Side-chain swaps in a minibinder against ATP synthase subunit epsilon

The target is the epsilon subunit of F0F1 ATP synthase from Nitrosophilus. The site spans a face of its β-strands, the adjoining loops and the C-terminal helical region. The binder is a helical protein of 64 residues.

Target sequence: MKSLFDLIIISPTKKLIIKDIEFFRGEDESGTFGILAHHIEFLTILTRSIGIIKKDGKEQYIALNKGILRFNDNKLFITTREFIISDKLEMLKDIIDKKFKKIEEQEKVFRHNIQKLEKEFIKKVIKMEKELE

Starting binder: NEDDKDYTEEELEELREMVRNMPDPQVKEWLETLLSTGVKTKRTIKEHFGWAAIGLAKKAAEQQ

The two are predicted to dock like this:
């Protein structure tokens, strides 16, 4: 029996756990890489790219809009801005080019609101601005 | 560039405390997972906090 590991994928809006996967392929700045069970500790920054998940002898594709990948304790953790899983590679290629690009354009439109929300979020939790009131 | 520098360990602990007090459970878990990876780079952490803000804004818009 081939050794297996768990994949945990998290974004700001959703979480997915895929247990007992055989293989993960991803892409970072240096190119493509593969993860198998019992891989050494690994930390990298994911590009906007399509990865591969193999489970039960079948491959699925995952579109990833950047993120962080960490492997340790035989678990693969991915934090990402957005992810979409499909059997259909061509659909995901279109998503990379269109949906993820659209998200970038929307951020430009709301730039000042995003910056304000980040500041208010940080101030609220650290409480520095409340202390100065 | 300042964003290519790492946060200090003191700053990272402040960030962990801030995330610990996050009211949205999905965003909290996501940021806790990020910080547990061992990443320290300001650019990467700020990007994730920005994505959290966008996620919260999307949730607010959908509830209207």
């Amino acid at each position: 029996m081939k050794s297996l590991f768990d994949l945990i994928i998290i974004s700001p809006t959703k979480k997915l756990i895929i247990k007992d996967i055989e293989f993960f392929r991803g892409e970072d700045e240096s190119g493509t890489f593969g993860i198998l069970a019992h891989h050494i500790e690994f930390l990298t920054i994911l590009t906007r790219s399509i990865g591969i998940i193999k489970k039960d002898g079948k491959e699925q594709y995952i579109a990833l809009n950047k993120g962080i990948l960490r492997f340790n304790d035989n678990k693969l953790f991915i934090t990402t801005r957005e992810f979409i899983i499909s059997d259909k590679l061509e659909m995901l290629k279109d998503i990379i080019d269109k949906k993820f690009k659209k998200i970038e354009e929307q951020e430009k439109v709301f730039r000042h609101n995003i910056q304000k929300l980040e500041k208010e979020f940080i101030k609220k939790v650290i409480k520095m601005e409340k202390e100065l009131e | 560039n300042e964003d290519d520098k790492d946060y200090t360990e003191e700053e990272l602990e402040e960030l962990r405390e801030m995330v610990r007090n996050m009211p949205d459970p999905q965003v909290k878990e996501w940021l806790e997972t990020l910080l547990s990876t061992g990443v320290k780079t300001k650019r990467t952490i700020k990007e994730h906090f920005g994505w959290a803000a966008i996620g919260l804004a999307k949730k607010a818009a959908e509830q209207q």

All structures and binding effects here come from computation, and none has been measured. Each round makes one or two swaps in the binder and is compared with the working design, meaning the best so far. At the start, binder helix 2 lies across target I10, P12 and T79, while helix 3 reaches from target I68 toward the target's helical region.

1. What T44V does to predicted binding, relative to the starting binder, is improve it. Binder position 44, in helix 3, rests against target I68 before and after. Valine has threonine's shape with a methyl in place of the hydroxyl, which probably suits this greasy neighbour better. The variant becomes the working design.

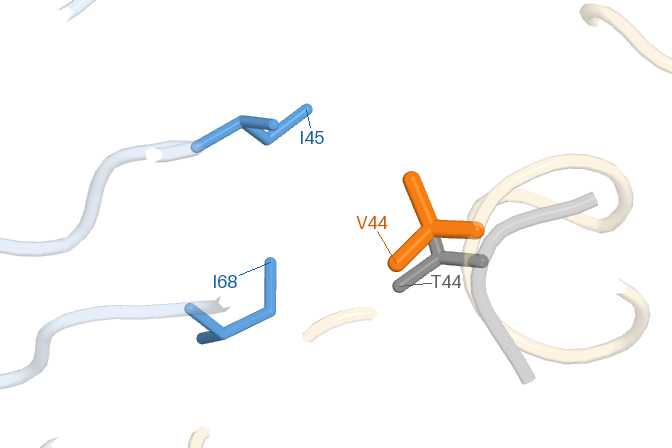
T44V near target I45 and I68, with the old side chain in gray, the new one in orange and target residues in blue. Each close-up shows one of several predicted models, with close polar atoms joined by dashes; the discussion ignores those that don't recur across predictions.

2. So, W51R versus the working design: the variant is predicted to bind more weakly. The helix 3 tryptophan lies against target K66 and R81. Arginine makes a salt bridge to target E107, but loses K66 and brings positive charge close to R81, and the binder shifts. The bridge apparently cannot make up for that repulsion and the missing ring.

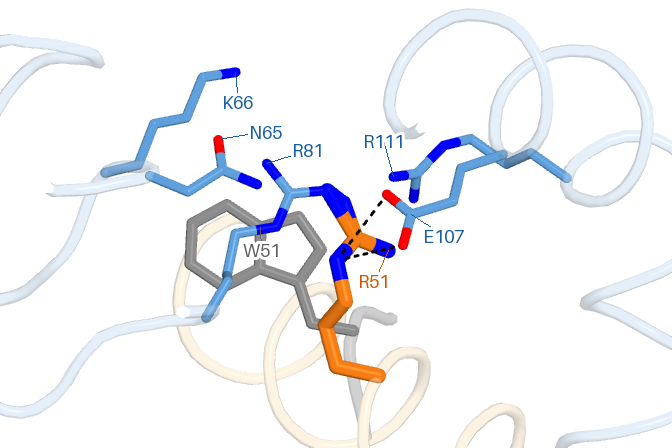
W51R with target N65, K66, R81, E107 and R111.

3. Note on T37S + G50I: it weakens predicted affinity. The binder's loop threonine sits against target I68 and R70, whereas serine only grazes L43 and R70. In helix 3, I50 reaches target R111, where glycine had no lasting contact. Binder W30 also loses a hydrogen bond to the target T80 backbone. Either swap could be responsible.

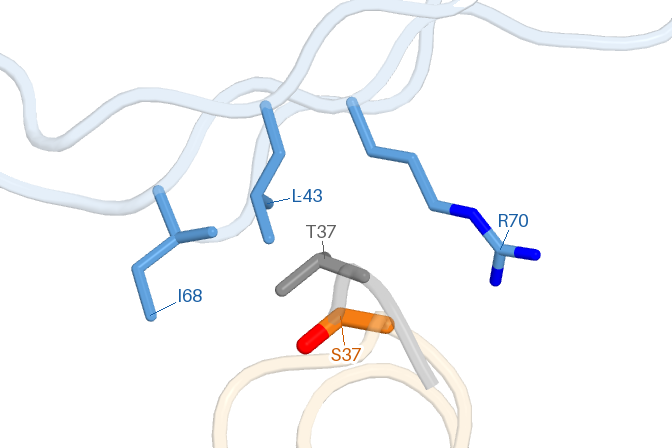
T37S with target L43, I68 and R70.

4. With G50Y + A53Y, modelled binding weakens. Neither helix 3 position holds a steady contact beforehand. Y50 now meets target R111 and I114, and Y53 meets F121, but binder S36 loses its backbone hydrogen bond to target R70. The rings may be too bulky here, so added contact need not mean a better fit.

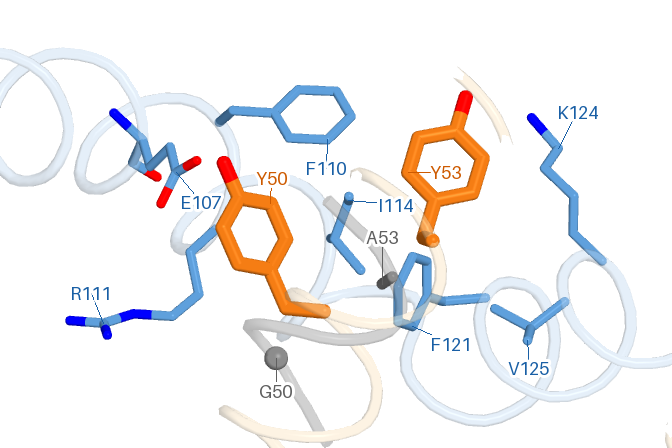
G50Y + A53Y with target E107, F110, R111, I114, F121, K124 and V125.

5. What Y7K + A53P does to predicted binding is reduce it sharply. Neither the binder's loop tyrosine nor its helix 3 alanine has a steady target contact, and the variant cannot be placed reliably. Proline lacks the backbone NH a helix needs, making it the likelier culprit, though the two swaps are not tested separately.

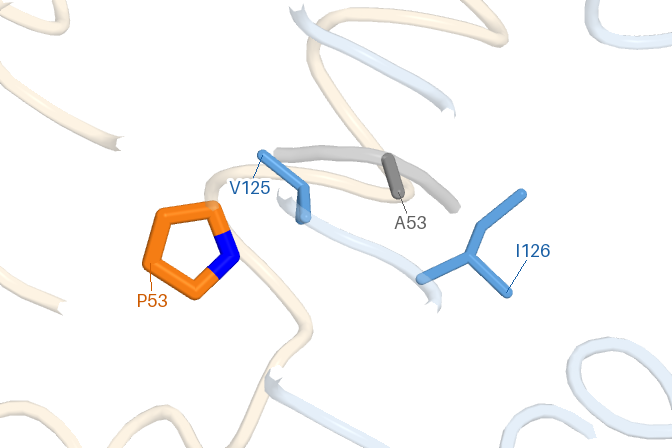
A53P with target V125 and I126, the variant overlaid on the earlier design's pose.

6. So, L34W versus the working design: the variant is expected to bind far more weakly. The helix 2 leucine touches target I68, and with tryptophan no dependable binding arrangement emerges. A plausible reading is that the large, rigid indole has too little room.

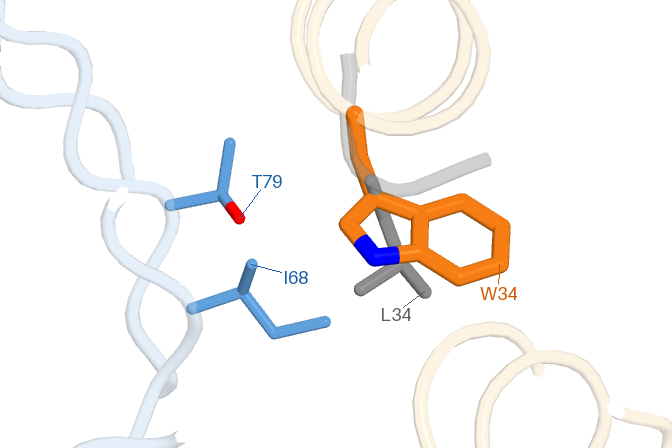
L34W with target I68 and T79.

7. Note on I54H: it lowers predicted affinity. This helix 3 isoleucine leans on target E107 and F110, and histidine keeps only F110. A flat, polar ring probably fits this stretch of target helix less well than a branched hydrocarbon.

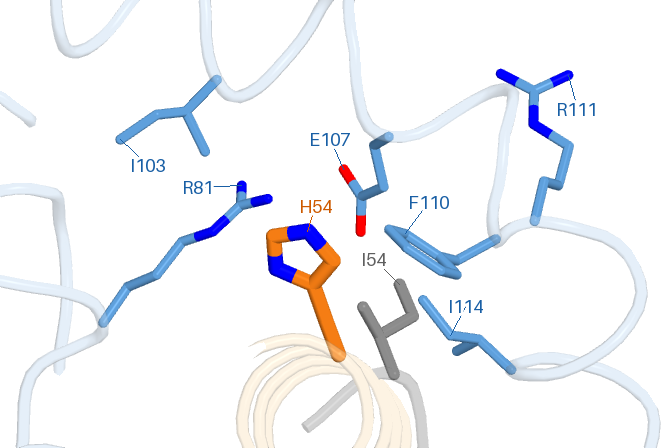
I54H with target R81, I103, E107, F110, R111 and I114.

8. With Y7H + I54V, computed binding holds about steady. Binder position 7 stays off the target. V54 retains target E107 and F110 and adds R111, consistent with position 54 liking a branched aliphatic side chain. New contacts elsewhere, including binder A52 and L56 with target F121, bring no clear gain, so the working design stays.

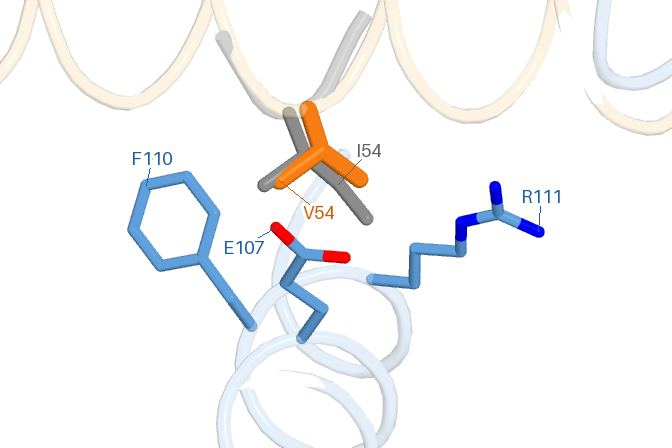
I54V with target E107, F110 and R111.

9. What F49I + L56M does to predicted binding is essentially nothing. Both sit in helix 3. Isoleucine takes over phenylalanine's contact with target F121, suggesting that an aromatic ring is optional there, and position 56 has no regular partner either way. Neither swap is kept.

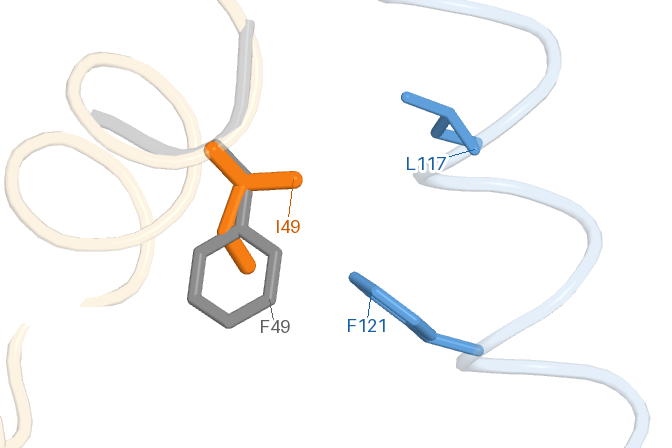
F49I with target L117 and F121, the old binder overlaid on the new pose.

10. So, E29R versus the working design: predicted binding is much weaker. The helix 2 glutamate lies against target I10 and K15 and forms a salt bridge with the lysine. The arginine variant finds no convincing placement, probably because reversing the charge turns that attraction into repulsion.

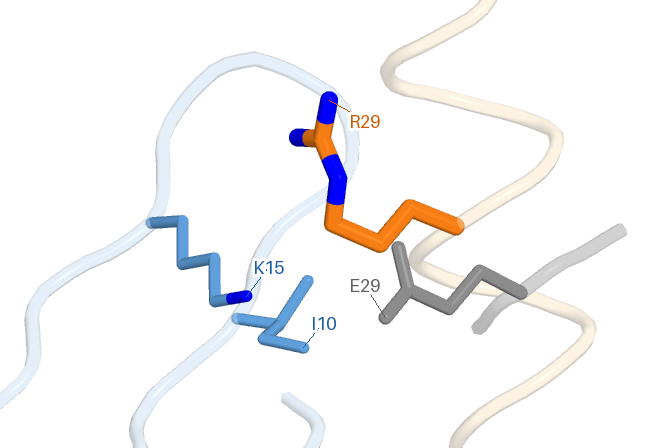
E29R with target I10 and K15.

11. Note on W30Y + A52V: it greatly improves predicted affinity. In helix 2, tyrosine covers the same target residues as tryptophan (I10, S11, P12 and T79) but drops the hydrogen bonds to the I10 and T80 backbone. In helix 3, valine reaches target P12, which alanine did not. The binder shifts, bringing its V39 and H48 onto target I68 as L34 leaves it. A snugger nonpolar fit around P12 may explain the gain, but neither swap can be credited alone. Both enter the working design.

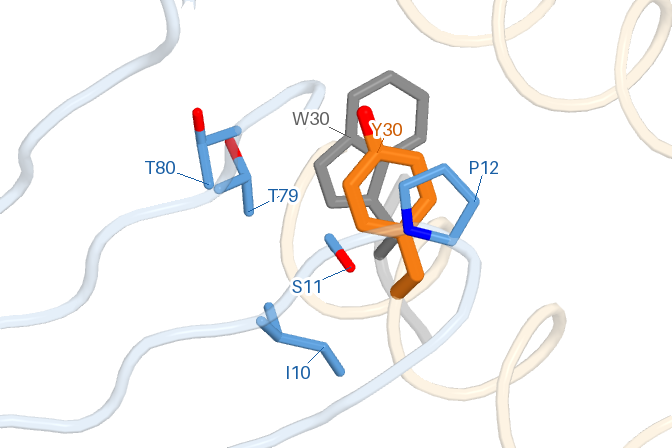
W30Y with target I10, S11, P12, T79 and T80.

12. With Y7F + L56Y, modelled binding is about unchanged. In the shifted pose, binder Y7 touches target I122, and binder L56 touches target M128, E129 and L132. Both replacements lose these contacts, while binder V44 gains target I45. The lost contacts may be peripheral, and the working design stands.

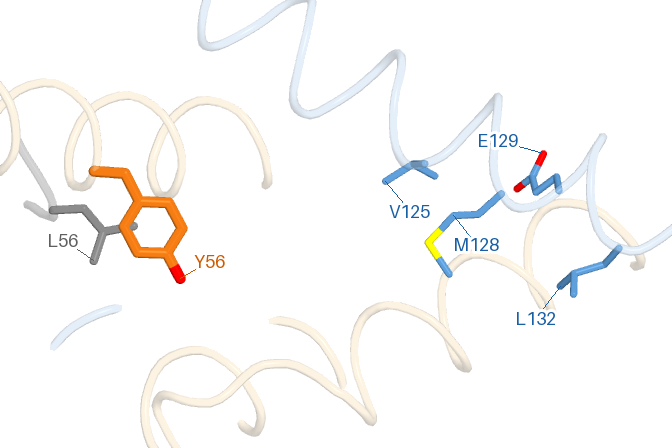
L56Y with target V125, M128, E129 and L132.

13. What L15K + K46I does to predicted binding is next to nothing. In helix 1, lysine keeps leucine's contact with target I122, presumably through its hydrocarbon stem. In helix 3, I46 keeps target F121 and adds Q115 and E118. Both positions seem tolerant of charge changes, and neither swap goes forward.

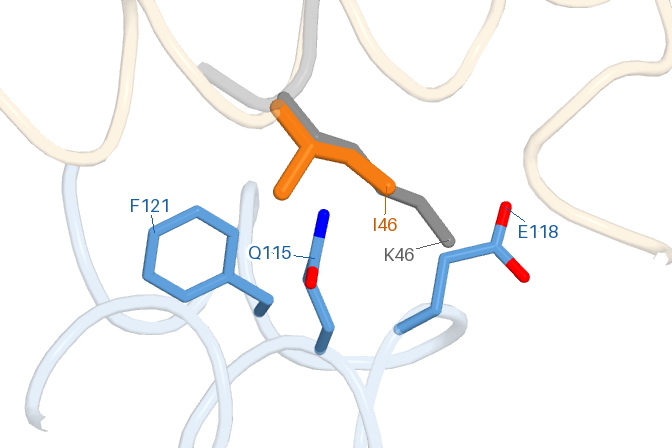
K46I with target Q115, E118 and F121.

14. So, P23A + K46R versus the working design: they are predicted to bind about equally. The binder's loop proline touches target E129 and E133, while alanine makes a backbone hydrogen bond to E129. R46 stays on target F121 and forms a salt bridge with E118. Exposed bridges compete with water, which may be why there is no net gain and nothing to carry forward.

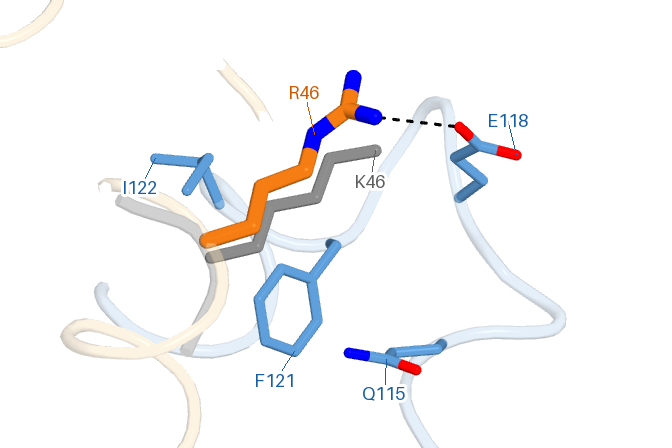
K46R with target Q115, E118, F121 and I122.

15. Note on L15F + P23D: it leaves predicted affinity roughly as is. Binder F15 adds target K119 to its I122 contact. Binder D23 makes a backbone hydrogen bond to target E129 and a salt bridge with K130, but sits near the like charges of E129 and E133. These effects may cancel, and the working design is unchanged.

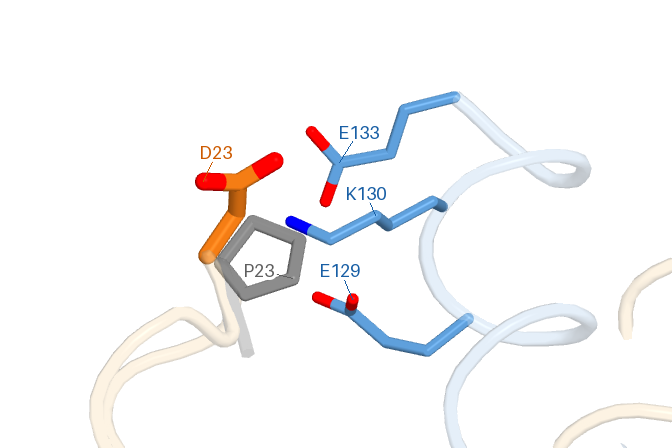
P23D with target E129, K130 and E133.

16. With T37S + G55Y, predicted binding improves. The loop serine preserves threonine's contact with target I68, and Y55 in helix 3 reaches target T13, which glycine did not. Binder D3 also gains a hydrogen bond to target Q115 and binder M18 meets target K119 and I122, though a few contacts drop out, including binder W51 with target K66. Tyrosine may add surface and steady the helix. However, T37S had a different partner and background in round 3, so neither swap is isolated. Both are kept.

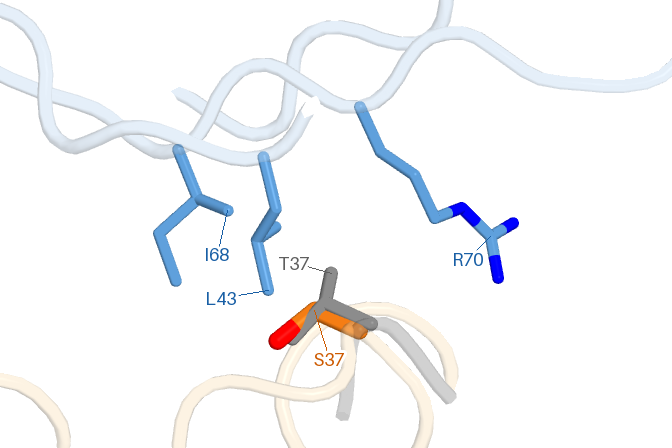
T37S with target L43, I68 and R70.

The best design overall is the round 16 variant, carrying W30Y + T37S + T44V + A52V + G55Y. It is predicted to bind far better than the start, with a confidently modelled interface.

Final binder: NEDDKDYTEEELEELREMVRNMPDPQVKEYLETLLSSGVKTKRVIKEHFGWVAIYLAKKAAEQQ

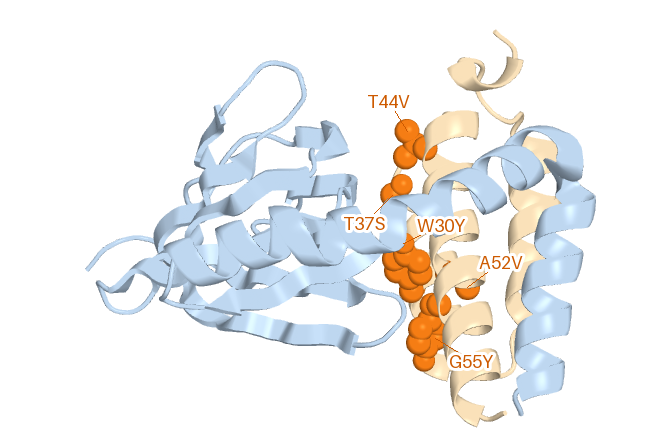
The whole final complex, with the target in pale blue, the binder in pale orange and side chains that differ from the start as orange spheres.

So what does this target want? The predictions favor close, largely nonpolar cover of target I10 through T13, supplied by binder Y30, V52 and Y55, although those arrived in paired swaps. Beside target I68 they favor a compact hydrophobe such as binder V44. They also favor an acid at binder 29 facing target K15, tryptophan over arginine at binder 51 near target R81, and isoleucine or valine at binder 54 against target E107 and F110. Binder positions 15, 23, 46, 49 and 56 look more forgiving.

The predictions argue against positive charge at binder 29 or 51, tryptophan at 34 and histidine at 54. Bulky residues at 50 and proline within helix 3 are also suspect, with less certainty because each came with another swap.